Q: How can a nanobody cover a site where greasy valines and exposed strands lie among charged side chains? The target is a periplasmic or secreted lipoprotein, or possibly one domain of it.

Target: MPKLPRIPSKEAIRALERLGFEQVRQTGSHVVMKKSIEGEEIGCVVPLHRELKVGTLSGILKQAQITVEEFIDNL

Starting nanobody: DVQLVESGGGLVQAGGSLRLSCAASGFTFSKYIMYWGRQAPGKGREWVSFIDDGNGFKAYASSVKGRFTISRDNAKNTLYLQMNNLKPEDTALYYCAKLDDDDDFDDSISWGQGTQVTVSS

Folding the sequences together gives this model.
């Protein structure tokens, strides 16, 4: 099972964009991202930091309904 | 100084409804993304829903989508969760949380004491 790296928020956002997410808005120190699938919207919140903790990134992927493997393939 | 106070929990039969409230103080509520989370006995914390700063975008965990509705009233500094068609597996301590930085999944995040929801079969 691949392990999540500690990466900047910019890299996480780029990976999510490659997976079909788009930035909806920035609210303070967080970016709200969404992806539309068959009329359903999936969303996640990415805090803006120089480096994301693994636990935080794991939570983002749960919100986004993205597997660790899918995410890493798009870094 | 940040204070989040949940209310509206209780004992309800399966299929029933509850509306939770979270009264916020000590920060500029309207500037923050707000979360509802829950923790069932013996389990870790699970996110339930989040809402952006202006009732624009809302998202839900798949287990509650279509049954729960998050909302906020920025004038009253209050976050809400309408829970319909409740199931026994929804039994948990429900808490609201303010997301400040990347520590929202860390011991240092701001969240309330919680309100207990118990759904009987």
């Amino acid at each position: 099972m691949p392990k999540l790296p500690r990466i900047p928020s910019k890299e996480a956002i780029r990976a999510l964009e490659r997976l079909g997410f788009e930035q909806v808005r920035q609210t303070g120190s967080h970016v709200v991202m969404k992806k539309s699938i068959e009329g359903e919207e999936i969303g996640c919140v990415v805090p803006l930091h120089r480096e994301l903790k693994v636990g935080t990134l794991s939570g983002i992927l749960k919100q986004a309904q993205i597997t660790v493997e899918e995410f890493i393939d798009n870094l | 100084d940040v204070q989040l106070v949940e209310s509206g929990g209780g004992l309800v039969q399966a299929g029933g409804s509850l509306r939770l409230s979270c009264a916020a103080s000590g920060f500029t509520f309207s500037k923050y993304i707000m979360y509802w989370g829950r923790q069932a006995p013996g389990k870790g914390r699970e996110w339930v829903s989040f809402i952006d700063d202006g009732n624009g975008f809302k998202a839900y965990a798949s287990s509650v989508k279509g049954r729960f509705t998050i909302s906020r009233d920025n004038a009253k500094n209050t976050l809400y969760l309408q829970m319909n068609n409740l199931k026994p597996e929804d039994t948990a301590l429900y808490y609201c949380a303010k997301l400040d930085d990347d520590d929202d999944f860390d011991d240092s995040i701001s969240w309330g004491q919680g309100t207990q929801v118990t759904v009987s079969s």

A: It has to bury nonpolar surface without stranding charges away from water. Every structure and binding effect here is computed, not measured. Numbering runs sequentially along each chain, without an antibody scheme.

Q: What does the nanobody variant F50->S/D53->L do?

A: In CDR2, F50 lies against target G43, C44 and V45, while D53 forms a salt bridge with target R25 and touches T27. The pair is predicted to impair binding severely, and no reliable pose emerges. Losing the ring may matter, but neither replacement is isolated.

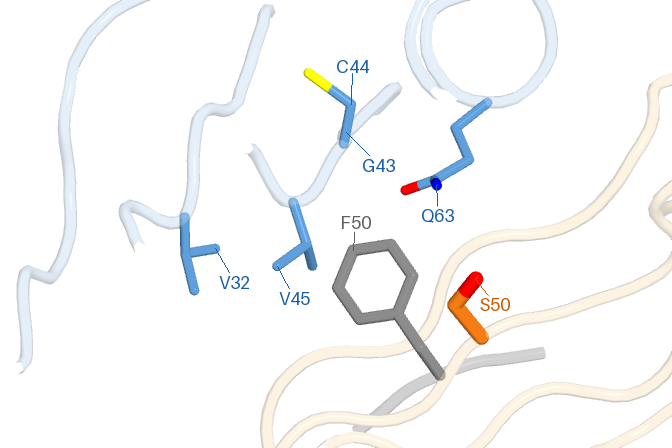
F50->S, old side chain gray and new orange, is shown with target G43, C44 and V45 in blue. Dashes in these pictures mark polar contacts in a single prediction; the text counts only contacts that most of the models share.

Q: And F105->D, in CDR3?

A: F105 touches target G59. Predicted binding hardly changes. The aspartate meets target K53 instead, perhaps trading one modest contact for another.

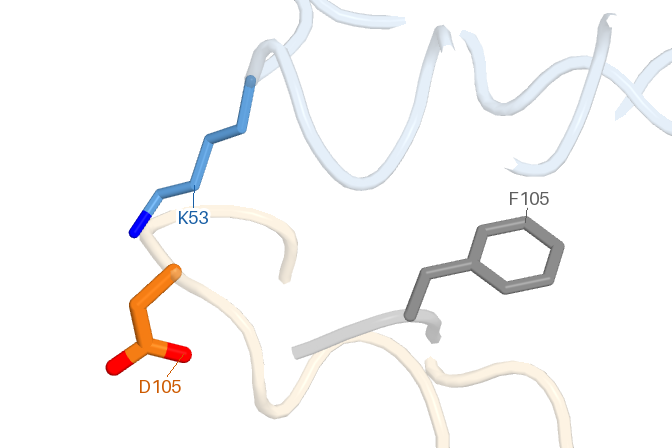
F105->D appears beside target K53, with the old binder overlaid on the new pose.

Q: What about D102->Y?

A: This CDR3 aspartate only grazes target H49. The replacement is predicted to leave binding much the same, probably because the tyrosine finds no lasting partner.

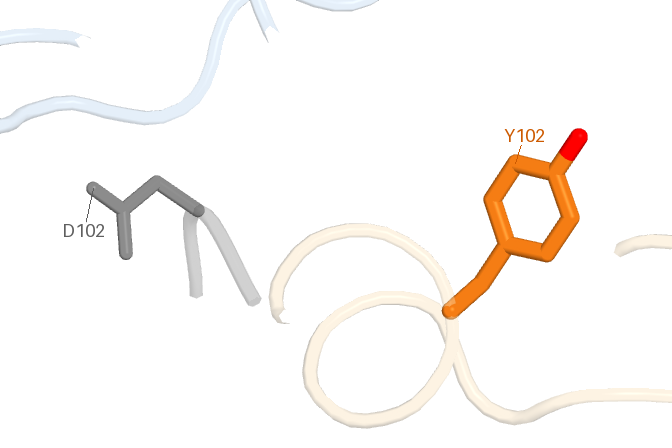
D102->Y is shown with the old binder overlaid on the new pose and no target residue nearby.

Q: How does D53->Y fare?

A: D53 pairs with target R25 and touches T27. Tyrosine is predicted to improve binding, making this the current lead. Its ring rests on both residues, suggesting that a broad face against arginine can outweigh a salt bridge. Binder N55 also reaches R25 and binder K65 hydrogen-bonds to the target's E41 backbone, though binder I33 loses T27.

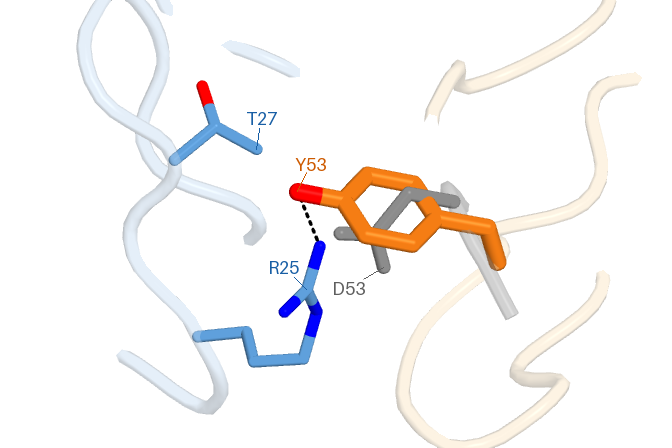
D53->Y is shown with target R25 and T27.

Q: Then I33->E/Y53->D/G54->E/L99->V?

A: I33 in CDR1 and L99 in CDR3 share target V45, and L99 also meets H30. Y53 covers target R25 and T27, while G54 brushes R25. These replacements are predicted to impair binding greatly, leaving the pose uncertain. Three added carboxylates may be costly near a nonpolar patch.

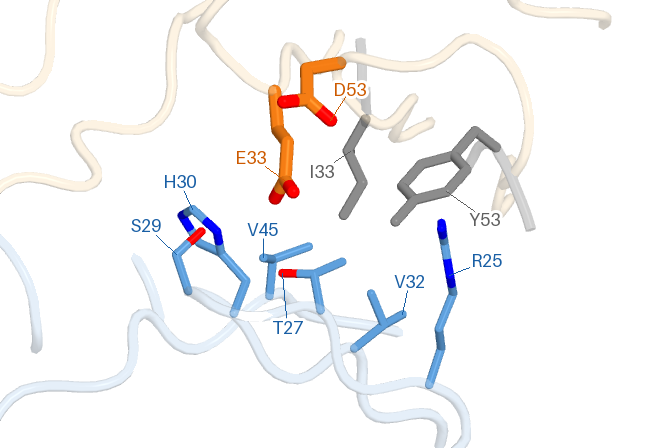
I33->E/Y53->D is shown near target R25, T27, H30 and V45.

Q: What happens with F50->D alone?

A: F50 covers target V32, G43, C44 and V45. Aspartate is predicted to impair binding sharply, with no dependable pose. A small, charged group presumably cannot replace a ring over valines and exposed backbone.

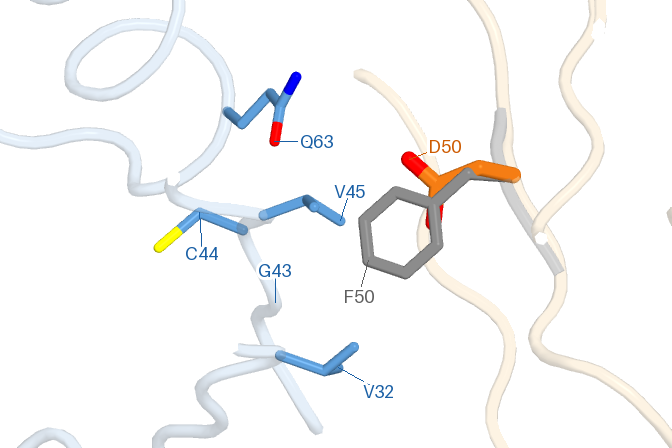
F50->D is overlaid on the earlier pose beside target V32, G43, C44 and V45.

Q: And L99->Y/I109->L?

A: L99 touches target H30 and V45, while I109, also in CDR3, has no stable contact. Binding is predicted to improve, and both replacements enter the current lead. Y99 keeps the same partners and binder I33 gains H30, although Y53 slips from target T27 and N55 loosens on R25. Since L109 stays off the target, tyrosine is the likelier contributor, but this pair cannot establish that.

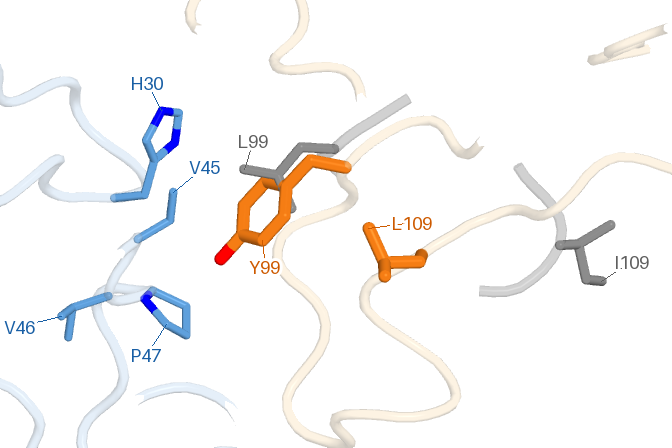
L99->Y/I109->L is shown with target H30, V45, V46 and P47.

Q: What comes of Y53->P/N55->T/D100->N/S108->P?

A: Y53 now rests on and hydrogen-bonds to target R25, and N55 skims V24 and R25. The two CDR3 residues lack steady contacts. The set is predicted to improve binding and becomes the current lead. T55 settles against V24 and R25, P53 only grazes R25, and N100 and P108 remain unengaged. Threonine's methyl may add packing while the prolines stiffen their loops, but the credit cannot be divided.

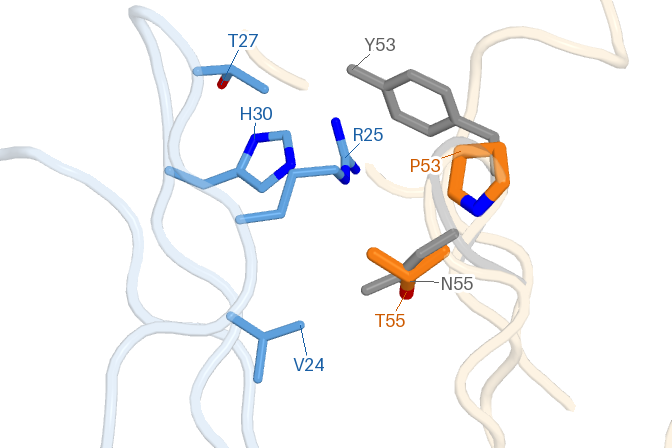
Y53->P/N55->T is shown with target V24, R25 and T27.

Q: How about Y35->R/F50->N/D52->S/F57->Y?

A: Y35 in CDR1 hydrogen-bonds to target Q63. In CDR2, F50 covers target G43 through V45, D52 forms a salt bridge with R25, and F57 lies across V32, K34, E41 and G43. The variant is predicted to impair binding heavily. No convincing pose remains, plausibly because packing and charge pairing are disturbed together.

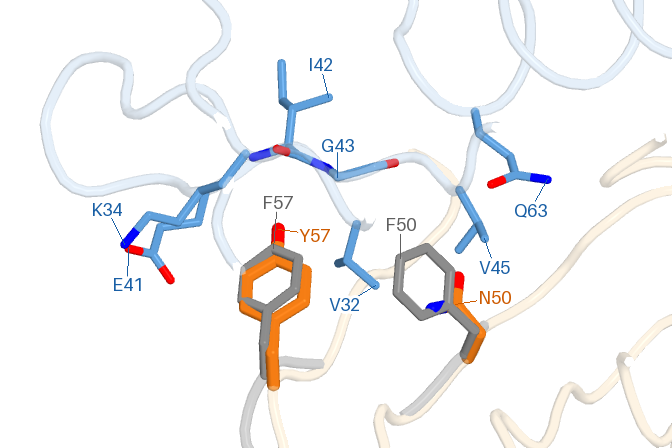
F50->N/F57->Y is overlaid on the earlier pose near target V32, K34, G43 and V45.

Q: And Y35->T/F57->K/A59->S/D101->W?

A: Y35 and F57 have those same partners, A59 touches target G43, and D101 touches target S29. Binding is predicted to be badly impaired, and the pose is unresolved. Swapping a ring for lysine beside target K34 could be one cause.

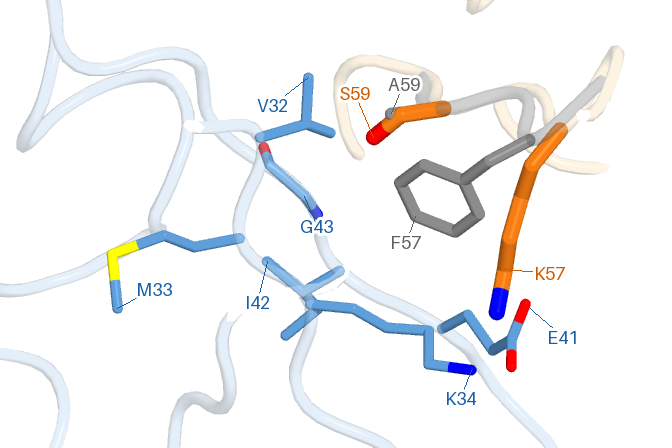
F57->K/A59->S is overlaid on the earlier pose near target V32, K34, E41 and G43.

Q: What of I33->E/Y35->D/F50->S/Y99->H?

A: I33 and Y99 sit against target H30 and V45, F50 also covers V45, and Y35 holds target Q63. The combination is predicted to impair binding drastically, without a trustworthy pose. Surrounding a valine with polar groups probably removes much of the reward for burying it.

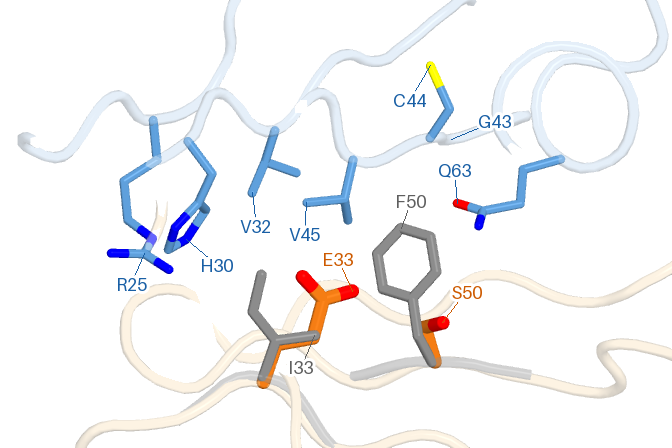
I33->E/F50->S is overlaid on the earlier pose near target H30, G43 and V45.

Q: What does D106->S do?

A: D106 in CDR3 lightly brushes target K53 and T56. Predicted binding is essentially unchanged. Serine brushes the same pair, so the charge seems to contribute little.

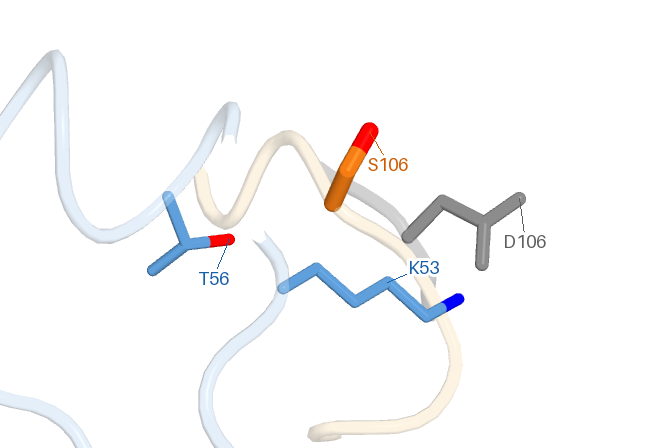
D106->S is shown with target K53 and T56.

Q: And I33->L/D52->N/G54->T/F57->E?

A: I33 contacts target H30 and V45, D52 pairs with R25, G54 skims R25, and F57 spans V32, K34, E41 and G43. The prediction is for greatly impaired binding, with no settled pose. Neutralizing D52 and putting an acid near target E41 are both plausible causes.

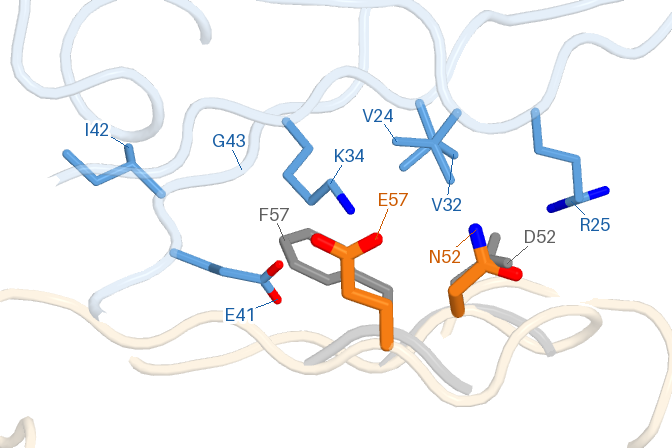
D52->N/F57->E is overlaid on the earlier pose near target R25, V32, K34 and E41.

Q: How does Y35->F/F50->L/D52->Q/Y99->D turn out?

A: On the target, Y35 holds Q63, F50 covers G43 through V45, D52 pairs with R25, and Y99 meets H30 and V45. Replacing them is predicted to impair binding severely, and no clear pose results. Even the milder replacements remove a hydroxyl, a ring and a charge, so several losses may combine.

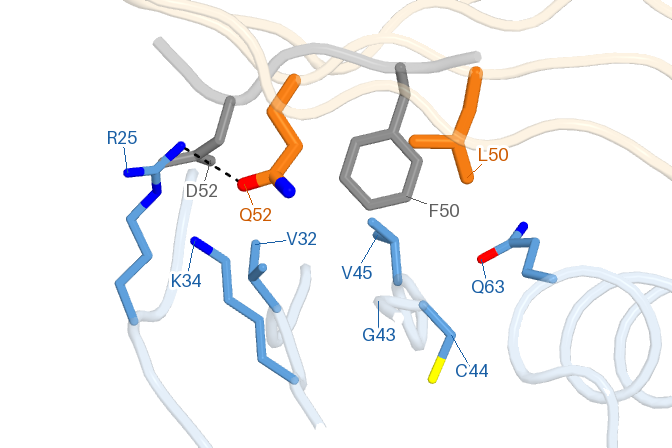
F50->L/D52->Q is shown with target R25, G43, C44 and V45.

Q: What about I33->T/D103->S?

A: I33 rests on target H30 and V45, and D103 in CDR3 on target H49. The pair is predicted to impair binding strongly. T33 hydrogen-bonds to target R25 and H30 but leaves V45, and S103 scarcely reaches H49. Binder P53 gains packing on R25, while Y35 loses target Q63. The new hydrogen bonds apparently fail to repay these losses, though either replacement could be responsible.

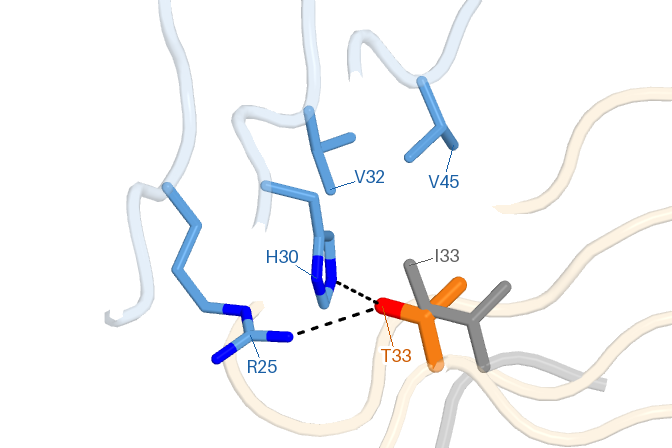
I33->T is shown with target R25, H30, V32 and V45.

Q: And K58->T?

A: K58 in CDR2 has no lasting target contact. No real change in binding is predicted. Threonine makes none either, which likely explains the indifference.

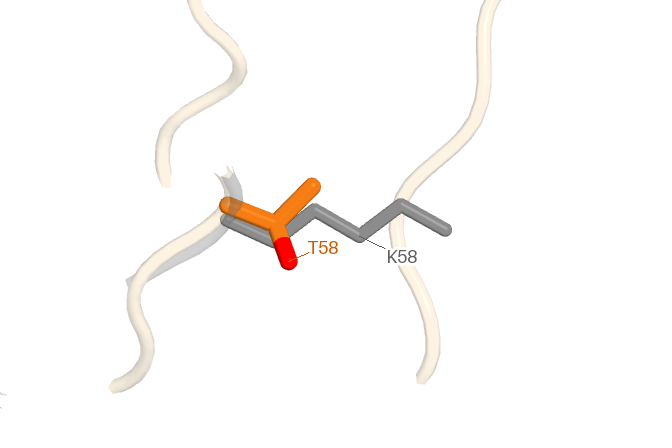
K58->T is shown with no target residue close enough to draw.

Q: What follows from D52->N/D101->A?

A: D52 has its salt bridge with target R25, and D101 touches target S29. Together the replacements are predicted to impair binding greatly, giving no reliable pose. Asparagine keeps aspartate's size without its charge, which points toward the salt bridge, although D101->A may contribute.

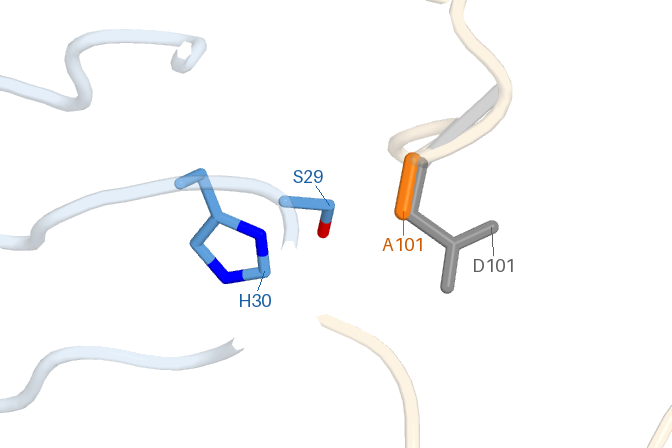
D101->A is overlaid on the earlier pose beside target S29 and H30.

Q: What does Y99->D do by itself?

A: Y99 lies against target H30 and V45. Aspartate is predicted to impair binding sharply. It touches and hydrogen-bonds to H30 but loses V45, while binder I33 leaves H30 and Y35 leaves target Q63. The ring may support its neighbors as well as covering the valine.

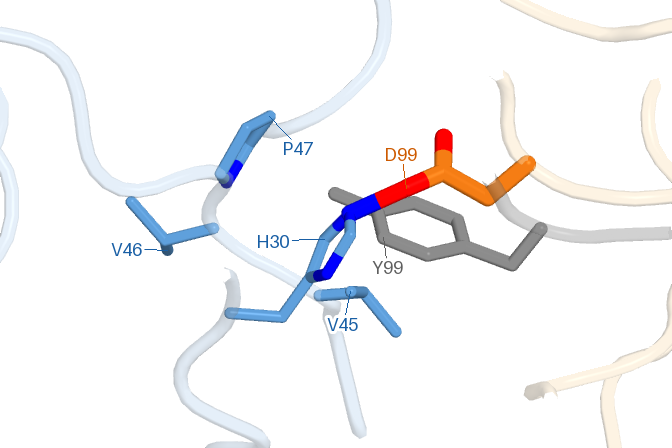
Y99->D is shown with target H30, V45, V46 and P47.

Q: And Y99->L?

A: This swaps the ring on target H30 and V45 for the original leucine. Binding is predicted to be impaired, though less than with aspartate. L99 keeps only H30 here, and I33 and Y35 lose the same contacts as with aspartate. Nonpolar character seems to help, and tyrosine's larger, flat shape to help more.

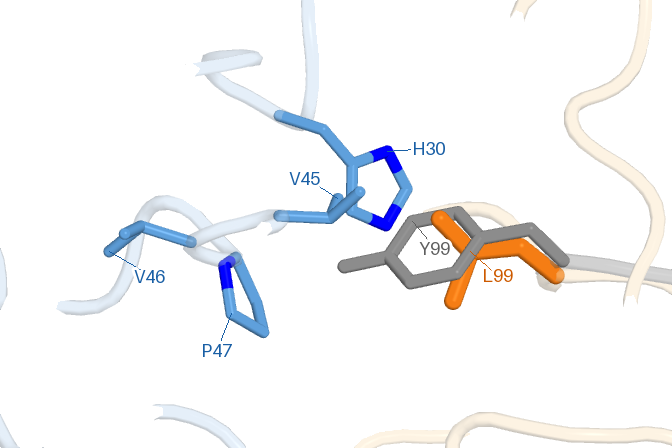
Y99->L is shown with target H30, V45, V46 and P47.

Q: Which design comes out best overall?

A: The one carrying D53->P/N55->T/L99->Y/D100->N/S108->P/I109->L. It is predicted to bind far better than the start, with moderate confidence in the modelled interface.

Final nanobody: DVQLVESGGGLVQAGGSLRLSCAASGFTFSKYIMYWGRQAPGKGREWVSFIDPGTGFKAYASSVKGRFTISRDNAKNTLYLQMNNLKPEDTALYYCAKYNDDDDFDDPLSWGQGTQVTVSS

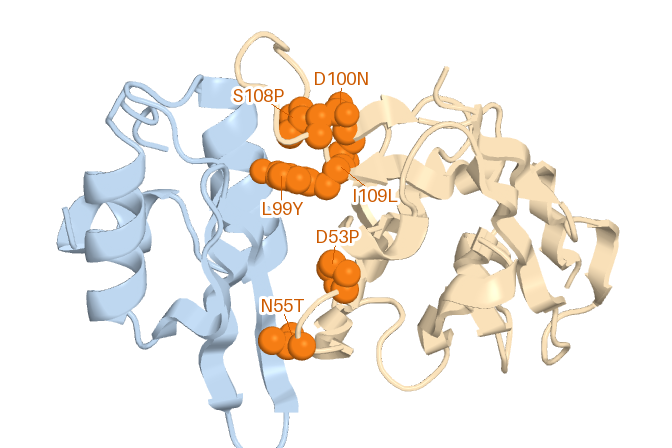
The final complex shows the target in pale blue and the binder in pale orange, with side chains changed from the start as orange spheres.

Q: So what does this target want from a binder?

A: The predictions favor nonpolar and aromatic cover over its strands. The clearest cases, backed by single replacements, are binder F50 over target G43 through V45 and binder Y99 against target H30 and V45. Binder I33 on that same pair and F57 across target V32 and K34 appear to extend the patch.

Around it, they favor matched polar partners: an acid at binder 52 for target R25, and tyrosine at binder 35 for target Q63. As with I33 and F57, that evidence comes from combined replacements. Binder T55 adds packing on target V24 and R25, and position 53 needs no charge. In the framework, W47 meets target Q63 and K65 pairs with target E40, though neither is varied.

Binder positions 58, 102, 105 and 106 tolerate the replacements tried. The predictions disfavor small polar or charged side chains in the central patch, even when they make new hydrogen bonds.